The target is a nucleotidyltransferase from an unclassified Nitratiruptor, possibly a single domain of it.

Target sequence: MLAKRLKHYFYEADIHIGKIQRAKKVLKEVMPLKSLKLEEKYLDKLDILAFRFAKLQDLLGEKIFRNILEYSGYPVDGKRFVEILAELEKEKFLDVDSWIELRKYRNFLAHEYPHEEELRIEAINFIFENSDYLTEITKKLEKYYHEIESSGN

Starting nanobody, numbered sequentially along its chain: QVQLQESGGGLVQAGGSLRLSCAASGNTDDIVASGWYRQAPGKEREFVASITRYGSTYYADSVKGRFTISRDNAKNTVYLQMNSLKPEDTAVYYCAVAEFSGRLRRYEYDYWGQGTQVTVSS

This is the structural model for those sequences.
Amino acid sequence: MLAKRLKHYFYEADIHIGKIQRAKKVLKEVMPLKSLKLEEKYLDKLDILAFRFAKLQDLLGEKIFRNILEYSGYPVDGKRFVEILAELEKEKFLDVDSWIELRKYRNFLAHEYPHEEELRIEAINFIFENSDYLTEITKKLEKYYHEIESSGN
Amino acid sequence: QVQLQESGGGLVQAGGSLRLSCAASGNTDDIVASGWYRQAPGKEREFVASITRYGSTYYADSVKGRFTISRDNAKNTVYLQMNSLKPEDTAVYYCAVAEFSGRLRRYEYDYWGQGTQVTVSS
Repeated sequence: MLAKRLKHYFYEADIHIGKIQRAKKVLKEVMPLKSLKLEEKYLDKLDILAFRFAKLQDLLGEKIFRNILEYSGYPVDGKRFVEILAELEKEKFLDVDSWIELRKYRNFLAHEYPHEEELRIEAINFIFENSDYLTEITKKLEKYYHEIESSGN
Repeated sequence: QVQLQESGGGLVQAGGSLRLSCAASGNTDDIVASGWYRQAPGKEREFVASITRYGSTYYADSVKGRFTISRDNAKNTVYLQMNSLKPEDTAVYYCAVAEFSGRLRRYEYDYWGQGTQVTVSS
């Protein structure tokens, strides 16, 4: 059922958020990056940050967005992803242009480009500075989920 | 809709310490970042420190290692612990908060306090 599915998605999202925040706590010692010549403990935390950020954004975009709108009574059948984003923007959960910009950096981190170290550093710094954006979206949607749930039955 | 009340300013000798407080009241549910700015006479207001709702902290180079920003979510209060104070730290210190707008790269704060004077004598 929708309610149980959303509860599980928010539980998963909170795990990703926790891992991101713990990694950032360590990484703040070396941010902003100017090179990838770092001690192994920082390289490990960069991997965690990138992986968990990507997982959180995918969980939001592929699962949570459509399901939370359906749970709220919005007719999601036949809607394209851009229409789902537009509705979330109308409800002030996010800004479409901001989501797209963040997705671009997430996509860049998913690929290795041997001659693109400077761009990789830029993407890492951007994600470090802006990962709380996904956290805030998640928390606002989770609050909304609980508001809907408390008004039922 | 948010009101900010600063406290803890005053006169202190160089090398001393002060702790500034900023209590927020009103509708605080959407506050995602809080920060401190300062303005010395004849100068532009400059960034000092900020803290996000989730604990990420940022500092101006001139205060890094000497100042610590922290928050108490239960009291809706942000603190600035200022150690090893220098005469150059003399300024009016302003608390500011930002609400979630849905946009990235936000550089503006929505609500500001009236300021508290910090004076560091040599």

All structures and binding effects here are computed predictions, not experimental findings.

## Variant 1

Which binds more strongly, the starting nanobody or a variant with Y to N at position 58, F to W at 100 and R to K at 103?

The variant is predicted to be far stronger and becomes the incumbent, the design that swaps build on until another beats it. The start has no reliable binding pose. Now W100, in CDR3, lies against target Y133, E136, I137 and K140 and hydrogen-bonds to the target's K92 backbone, which F's side chain cannot do. K103 rests on target D95, while N58 makes no lasting contact. No swap earns sole credit.

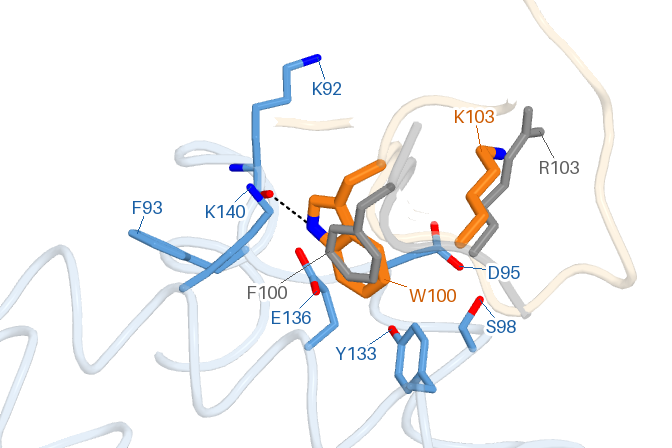
F to W at 100 and R to K at 103 near target K92, D95 and Y133, with old side chains gray, new ones orange and target residues blue. Dashes in these pictures mark polar contacts in a single prediction; some don't hold up in repeat predictions, and the text doesn't count them.

## Variant 2

What do S to N at position 56 and K to W at 103 do to binding?

They severely impair predicted binding. The incumbent's S56, in CDR2, hydrogen-bonds to target K24 and D132, and its K103 meets the target's acidic D95. Larger replacements may fit poorly, but the variant cannot be placed reliably.

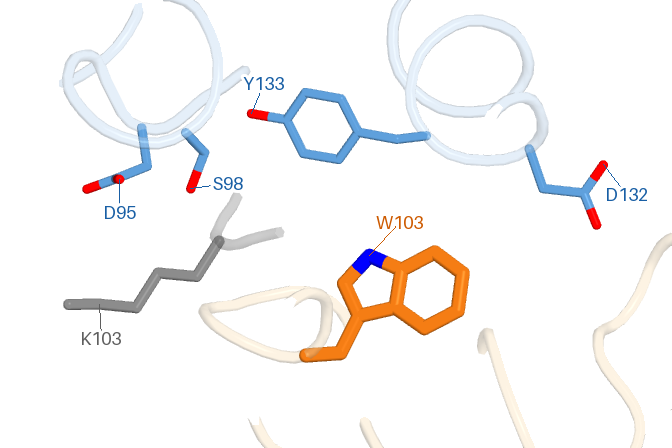
K to W at 103, overlaid on the incumbent's pose near target D95 and S98.

## Variant 3

Would W to F at position 100 and E to K at 108 make the binder better?

Probably not; it is predicted to be far worse. F100 keeps much of the packing but loses target I137 and the bond to K92, suggesting that W's larger ring and NH matter. Binder T52 and S56 also lose their hydrogen bonds to the target. Position 108 makes no steady contact either way.

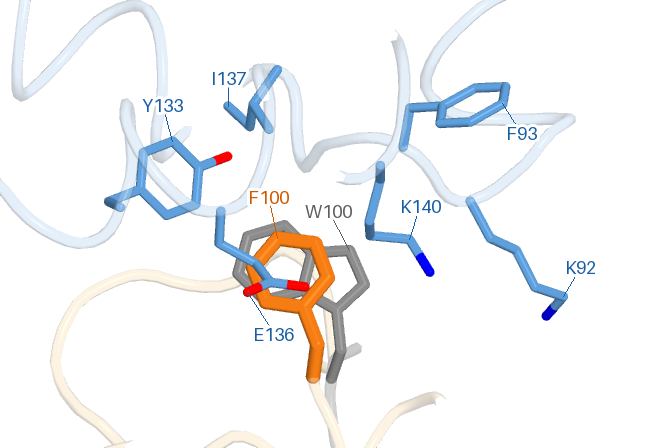
W to F at 100 among target K92, Y133 and I137.

## Variant 4

Which binds more strongly, the incumbent or a variant with R to Y at position 53 and K to S at 103?

The incumbent, by a wide predicted margin. The swaps remove the charge that pairs R53 with target E136 and shorten the side chain resting on target D95, and no dependable pose remains. Positive charges plausibly suit these acidic spots.

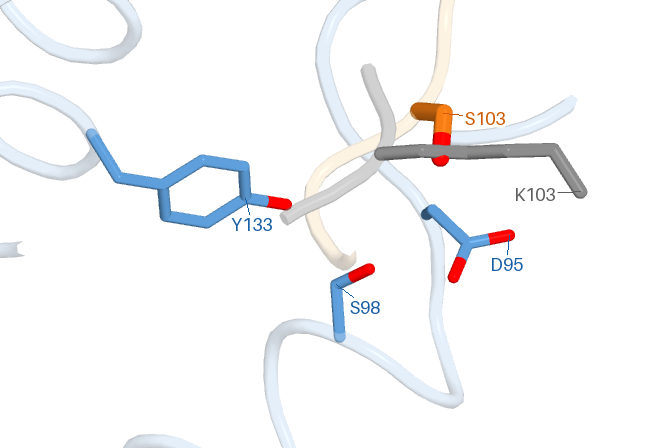
K to S at 103, overlaid on the incumbent's pose beside target D95.

## Variant 5

How do R to K at position 53 and S to T at 101 affect binding?

They enhance predicted binding, and both carry forward. K53 forms a salt bridge with target E136 just as R did, and position 101 has no steady contact before or after. The contacts at these positions do not explain the gain.

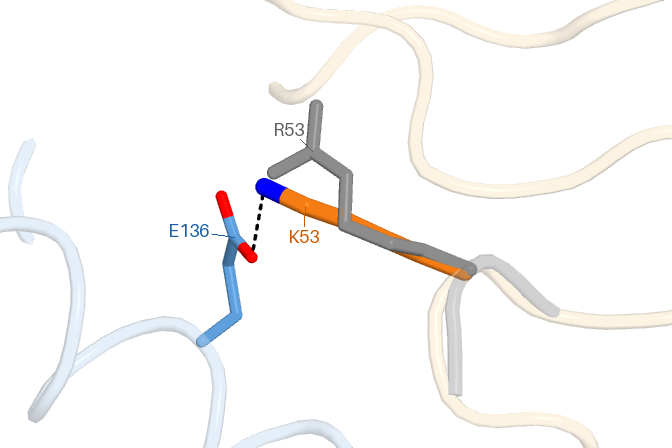
R to K at 53 beside target E136.

## Variant 6

Would T to I at position 52, S to D at 56 and T to I at 101 improve the binder?

Probably not; modelled binding is much weaker. I52 lacks the hydroxyl that bonded to target D132. D56 gives up the bonds to target K24 and D132 and lies against K28, perhaps repelled by D132. New backbone bonds to target Q21 and K28 apparently cannot compensate, and position 101 remains unengaged.

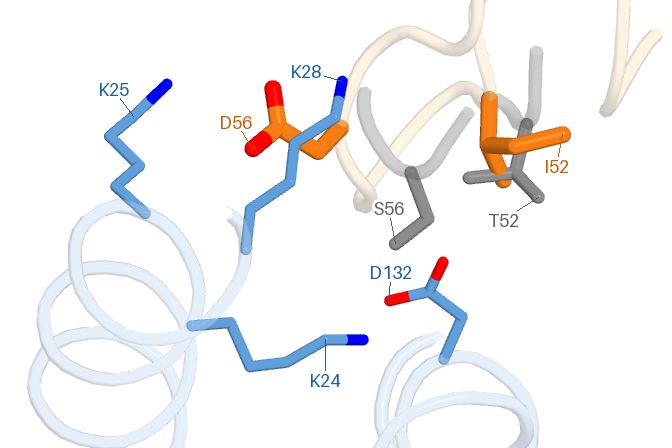
S to D at 56 and T to I at 52 near target K24, K28 and D132.

## Variant 7

How does a variant with K to R at position 53, W to F at 100 and R to Y at 105 rank against the incumbent?

The incumbent is predicted to bind far more strongly. R53 keeps the bridge to target E136, and position 105 only grazes the target either way. F100 again loses target K92 and I137, while binder S56 loses its hydrogen bonds. The echo of variant 3 makes F100 the likeliest cause.

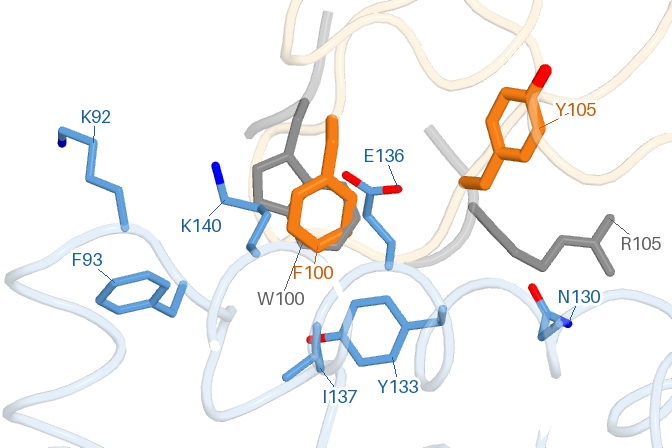
W to F at 100 and R to Y at 105 near target K92, N130 and I137.

## Variant 8

What happens to binding with T to R at position 52 and L to Y at 104?

It is predicted to fall sharply. The incumbent's T52 bonds to target D132, and its L104 nestles among target S98, L102, F126, N130 and Y133. Both replacements are bulkier and may crowd these sites, though no trustworthy pose emerges to show it.

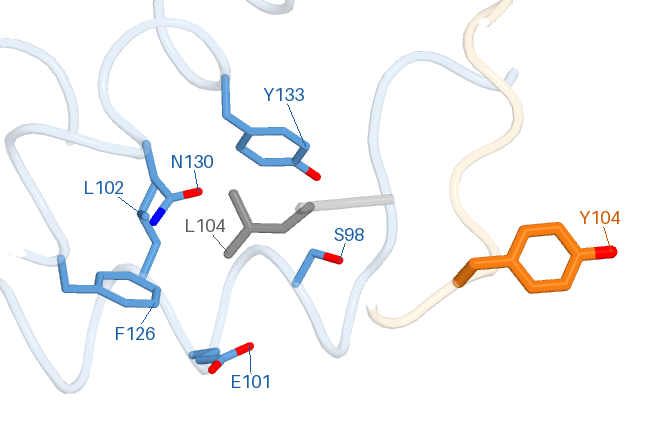
L to Y at 104, overlaid on the incumbent's pose among target L102, F126 and Y133.

## Variant 9

Would T to D at position 57 and K to Y at 103 make a better binder?

Probably not; the prediction is far worse. Previously unengaged, position 57 gains a salt bridge with target K28. Y103 still touches target D95 but loses the salt bridge that K103 makes in this incumbent, suggesting a poor trade of one charge pair for another.

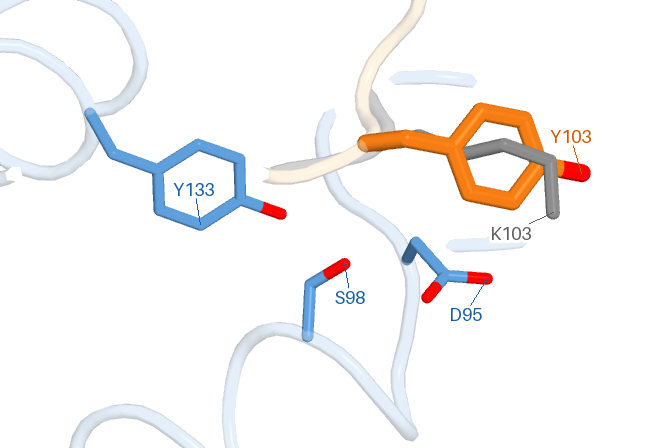
K to Y at 103 near target D95, S98 and Y133.

## Variant 10

Which binds more strongly, the incumbent or a variant with T to R at position 52 and K to H at 103?

The incumbent is predicted to be stronger. R52 forms a salt bridge and hydrogen bond with target E129 instead of bonding to D132, and binder S56 loses its bonds. H103 replaces the salt bridge to target D95 with a hydrogen bond. The new contacts seem not to repay the losses.

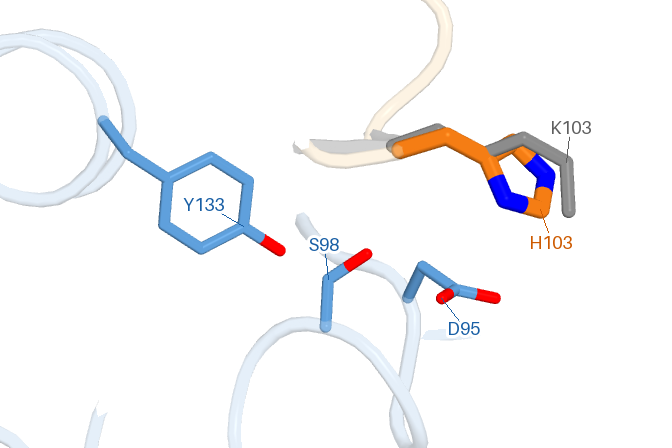
K to H at 103 beside target D95.

## Variant 11

What do Y to H at position 54 and G to V at 102 do to binding?

They greatly weaken predicted binding, leaving no credible pose. The incumbent's Y54 spans target D132, T135, E136 and K139, a surface the smaller H may cover poorly. The backbone of G102 bonds to target D95 and Y133, an approach that branched V could obstruct. Either swap could be responsible.

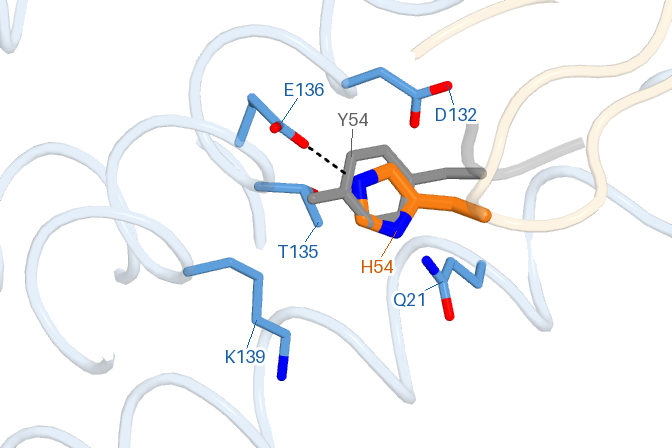
Y to H at 54 among target D132, T135, E136 and K139.

## Variant 12

Would S to D at position 56, W to Y at 100 and R to G at 105 improve the binder?

Probably not; it is expected to bind more weakly. D56 merely brushes target K24 and D132, where S made hydrogen bonds. Y100 bonds to the target backbone at F93 instead of K92 and loses I137, so it may substitute only partly for W. Position 105 stays marginal.

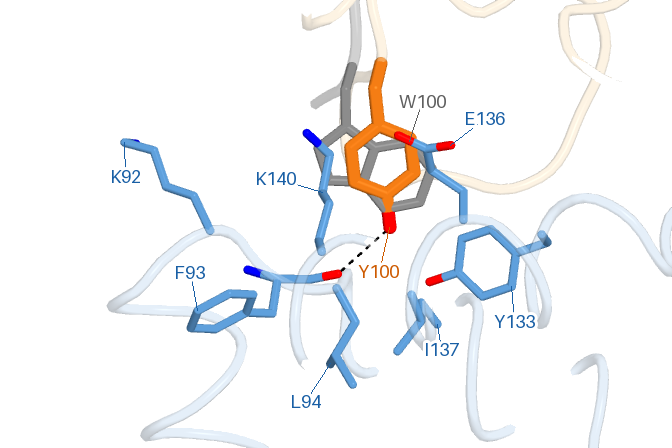
W to Y at 100 near target K92, F93 and I137.

## Variant 13

Where does a variant with Y to L at position 54, W to Q at 100 and L to Y at 104 rank against the incumbent?

Far below it in predicted binding, with no reliable pose. The swaps remove the aromatic rings lying against target E136 and its neighbours and enlarge the side chain beside target F126. Disrupted packing is a likely cause, though the effects cannot be separated.

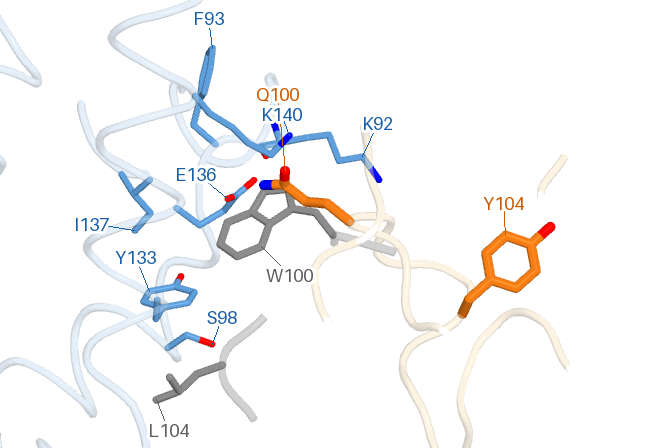
L to Y at 104 and W to Q at 100, overlaid on the incumbent's pose near target S98, Y133 and I137.

## Variant 14

How do K to R at position 53, W to F at 100 and K to R at 103 affect binding?

Although conservative, they impair modelled binding badly. R53 retains its bridge to target E136, but R103 touches target D95 without one. F100 once more loses target K92 and I137, and CDR2 bonds to target K24 and D132 drop away. W100 may help seat the whole nanobody.

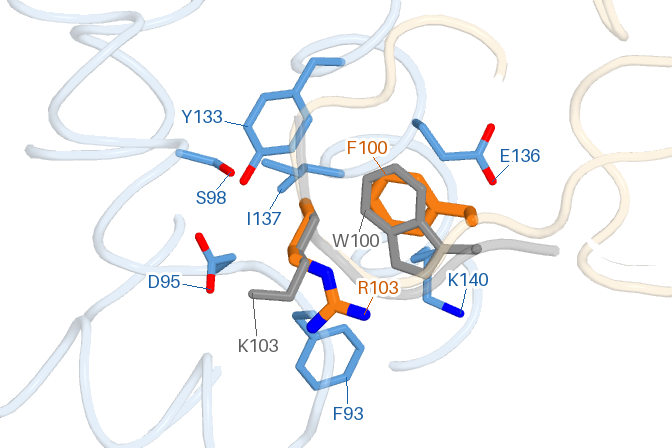
W to F at 100 and K to R at 103 near target D95, Y133 and I137.

## Variant 15

Would S to T at position 56 and T to S at 57 make the binder better?

Probably, yes; it is predicted to bind more strongly and becomes the incumbent. T56 keeps the hydrogen bonds to target K24 and D132 and adds packing against K24, plausibly through its extra methyl group. Position 57 remains unengaged, and binder L104 loses its packing against target S98. T56 is the likelier contributor, but is never tested alone.

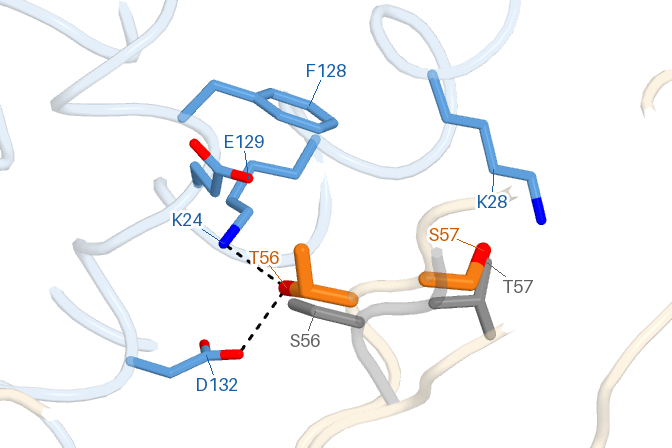
S to T at 56 and T to S at 57 near target K24, K28 and D132.

## What this target wants

Variant 15 is the best overall, predicted to bind far better than the start. It carries the new residues K53, T56, S57, N58, W100, T101 and K103.

Final sequence: QVQLQESGGGLVQAGGSLRLSCAASGNTDDIVASGWYRQAPGKEREFVASITKYGTSNYADSVKGRFTISRDNAKNTVYLQMNSLKPEDTAVYYCAVAEWTGKLRRYEYDYWGQGTQVTVSS

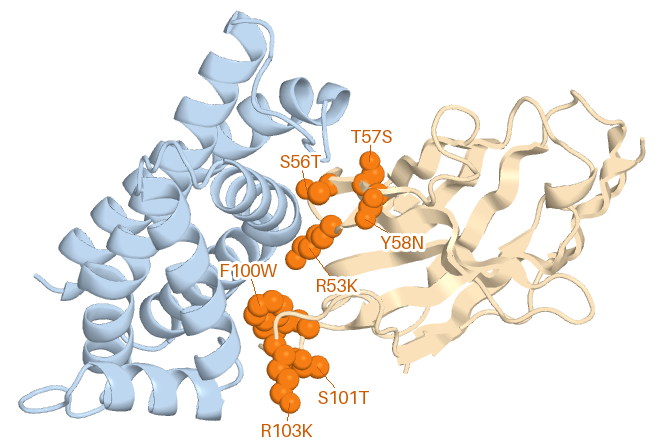
The final complex, with the target pale blue, the binder pale orange and side chains that differ from the start as orange spheres.

In CDR3, the predictions favor W100, a large aromatic that packs along the target's Y133 to K140 stretch and bonds to its K92 backbone. They also favor G102 for a close backbone approach, positive K103 beside target D95, and aliphatic L104 against target F126 and Y133.

In CDR2, they favor small hydroxyl-bearing residues at 52 and 56 facing target D132, a positive residue at 53 for target E136, and Y54 lying across the same helix. Binder D30, R106 and Y107 add polar contacts with target K140, E101 and E129, respectively, but are never varied.

The predictions disfavor smaller residues at 54 or 100, more bulk at 52, 102 or 104, an acid at 56, and loss of positive charge at 53 or 103. Because swaps always come in groups, each preference remains an inference.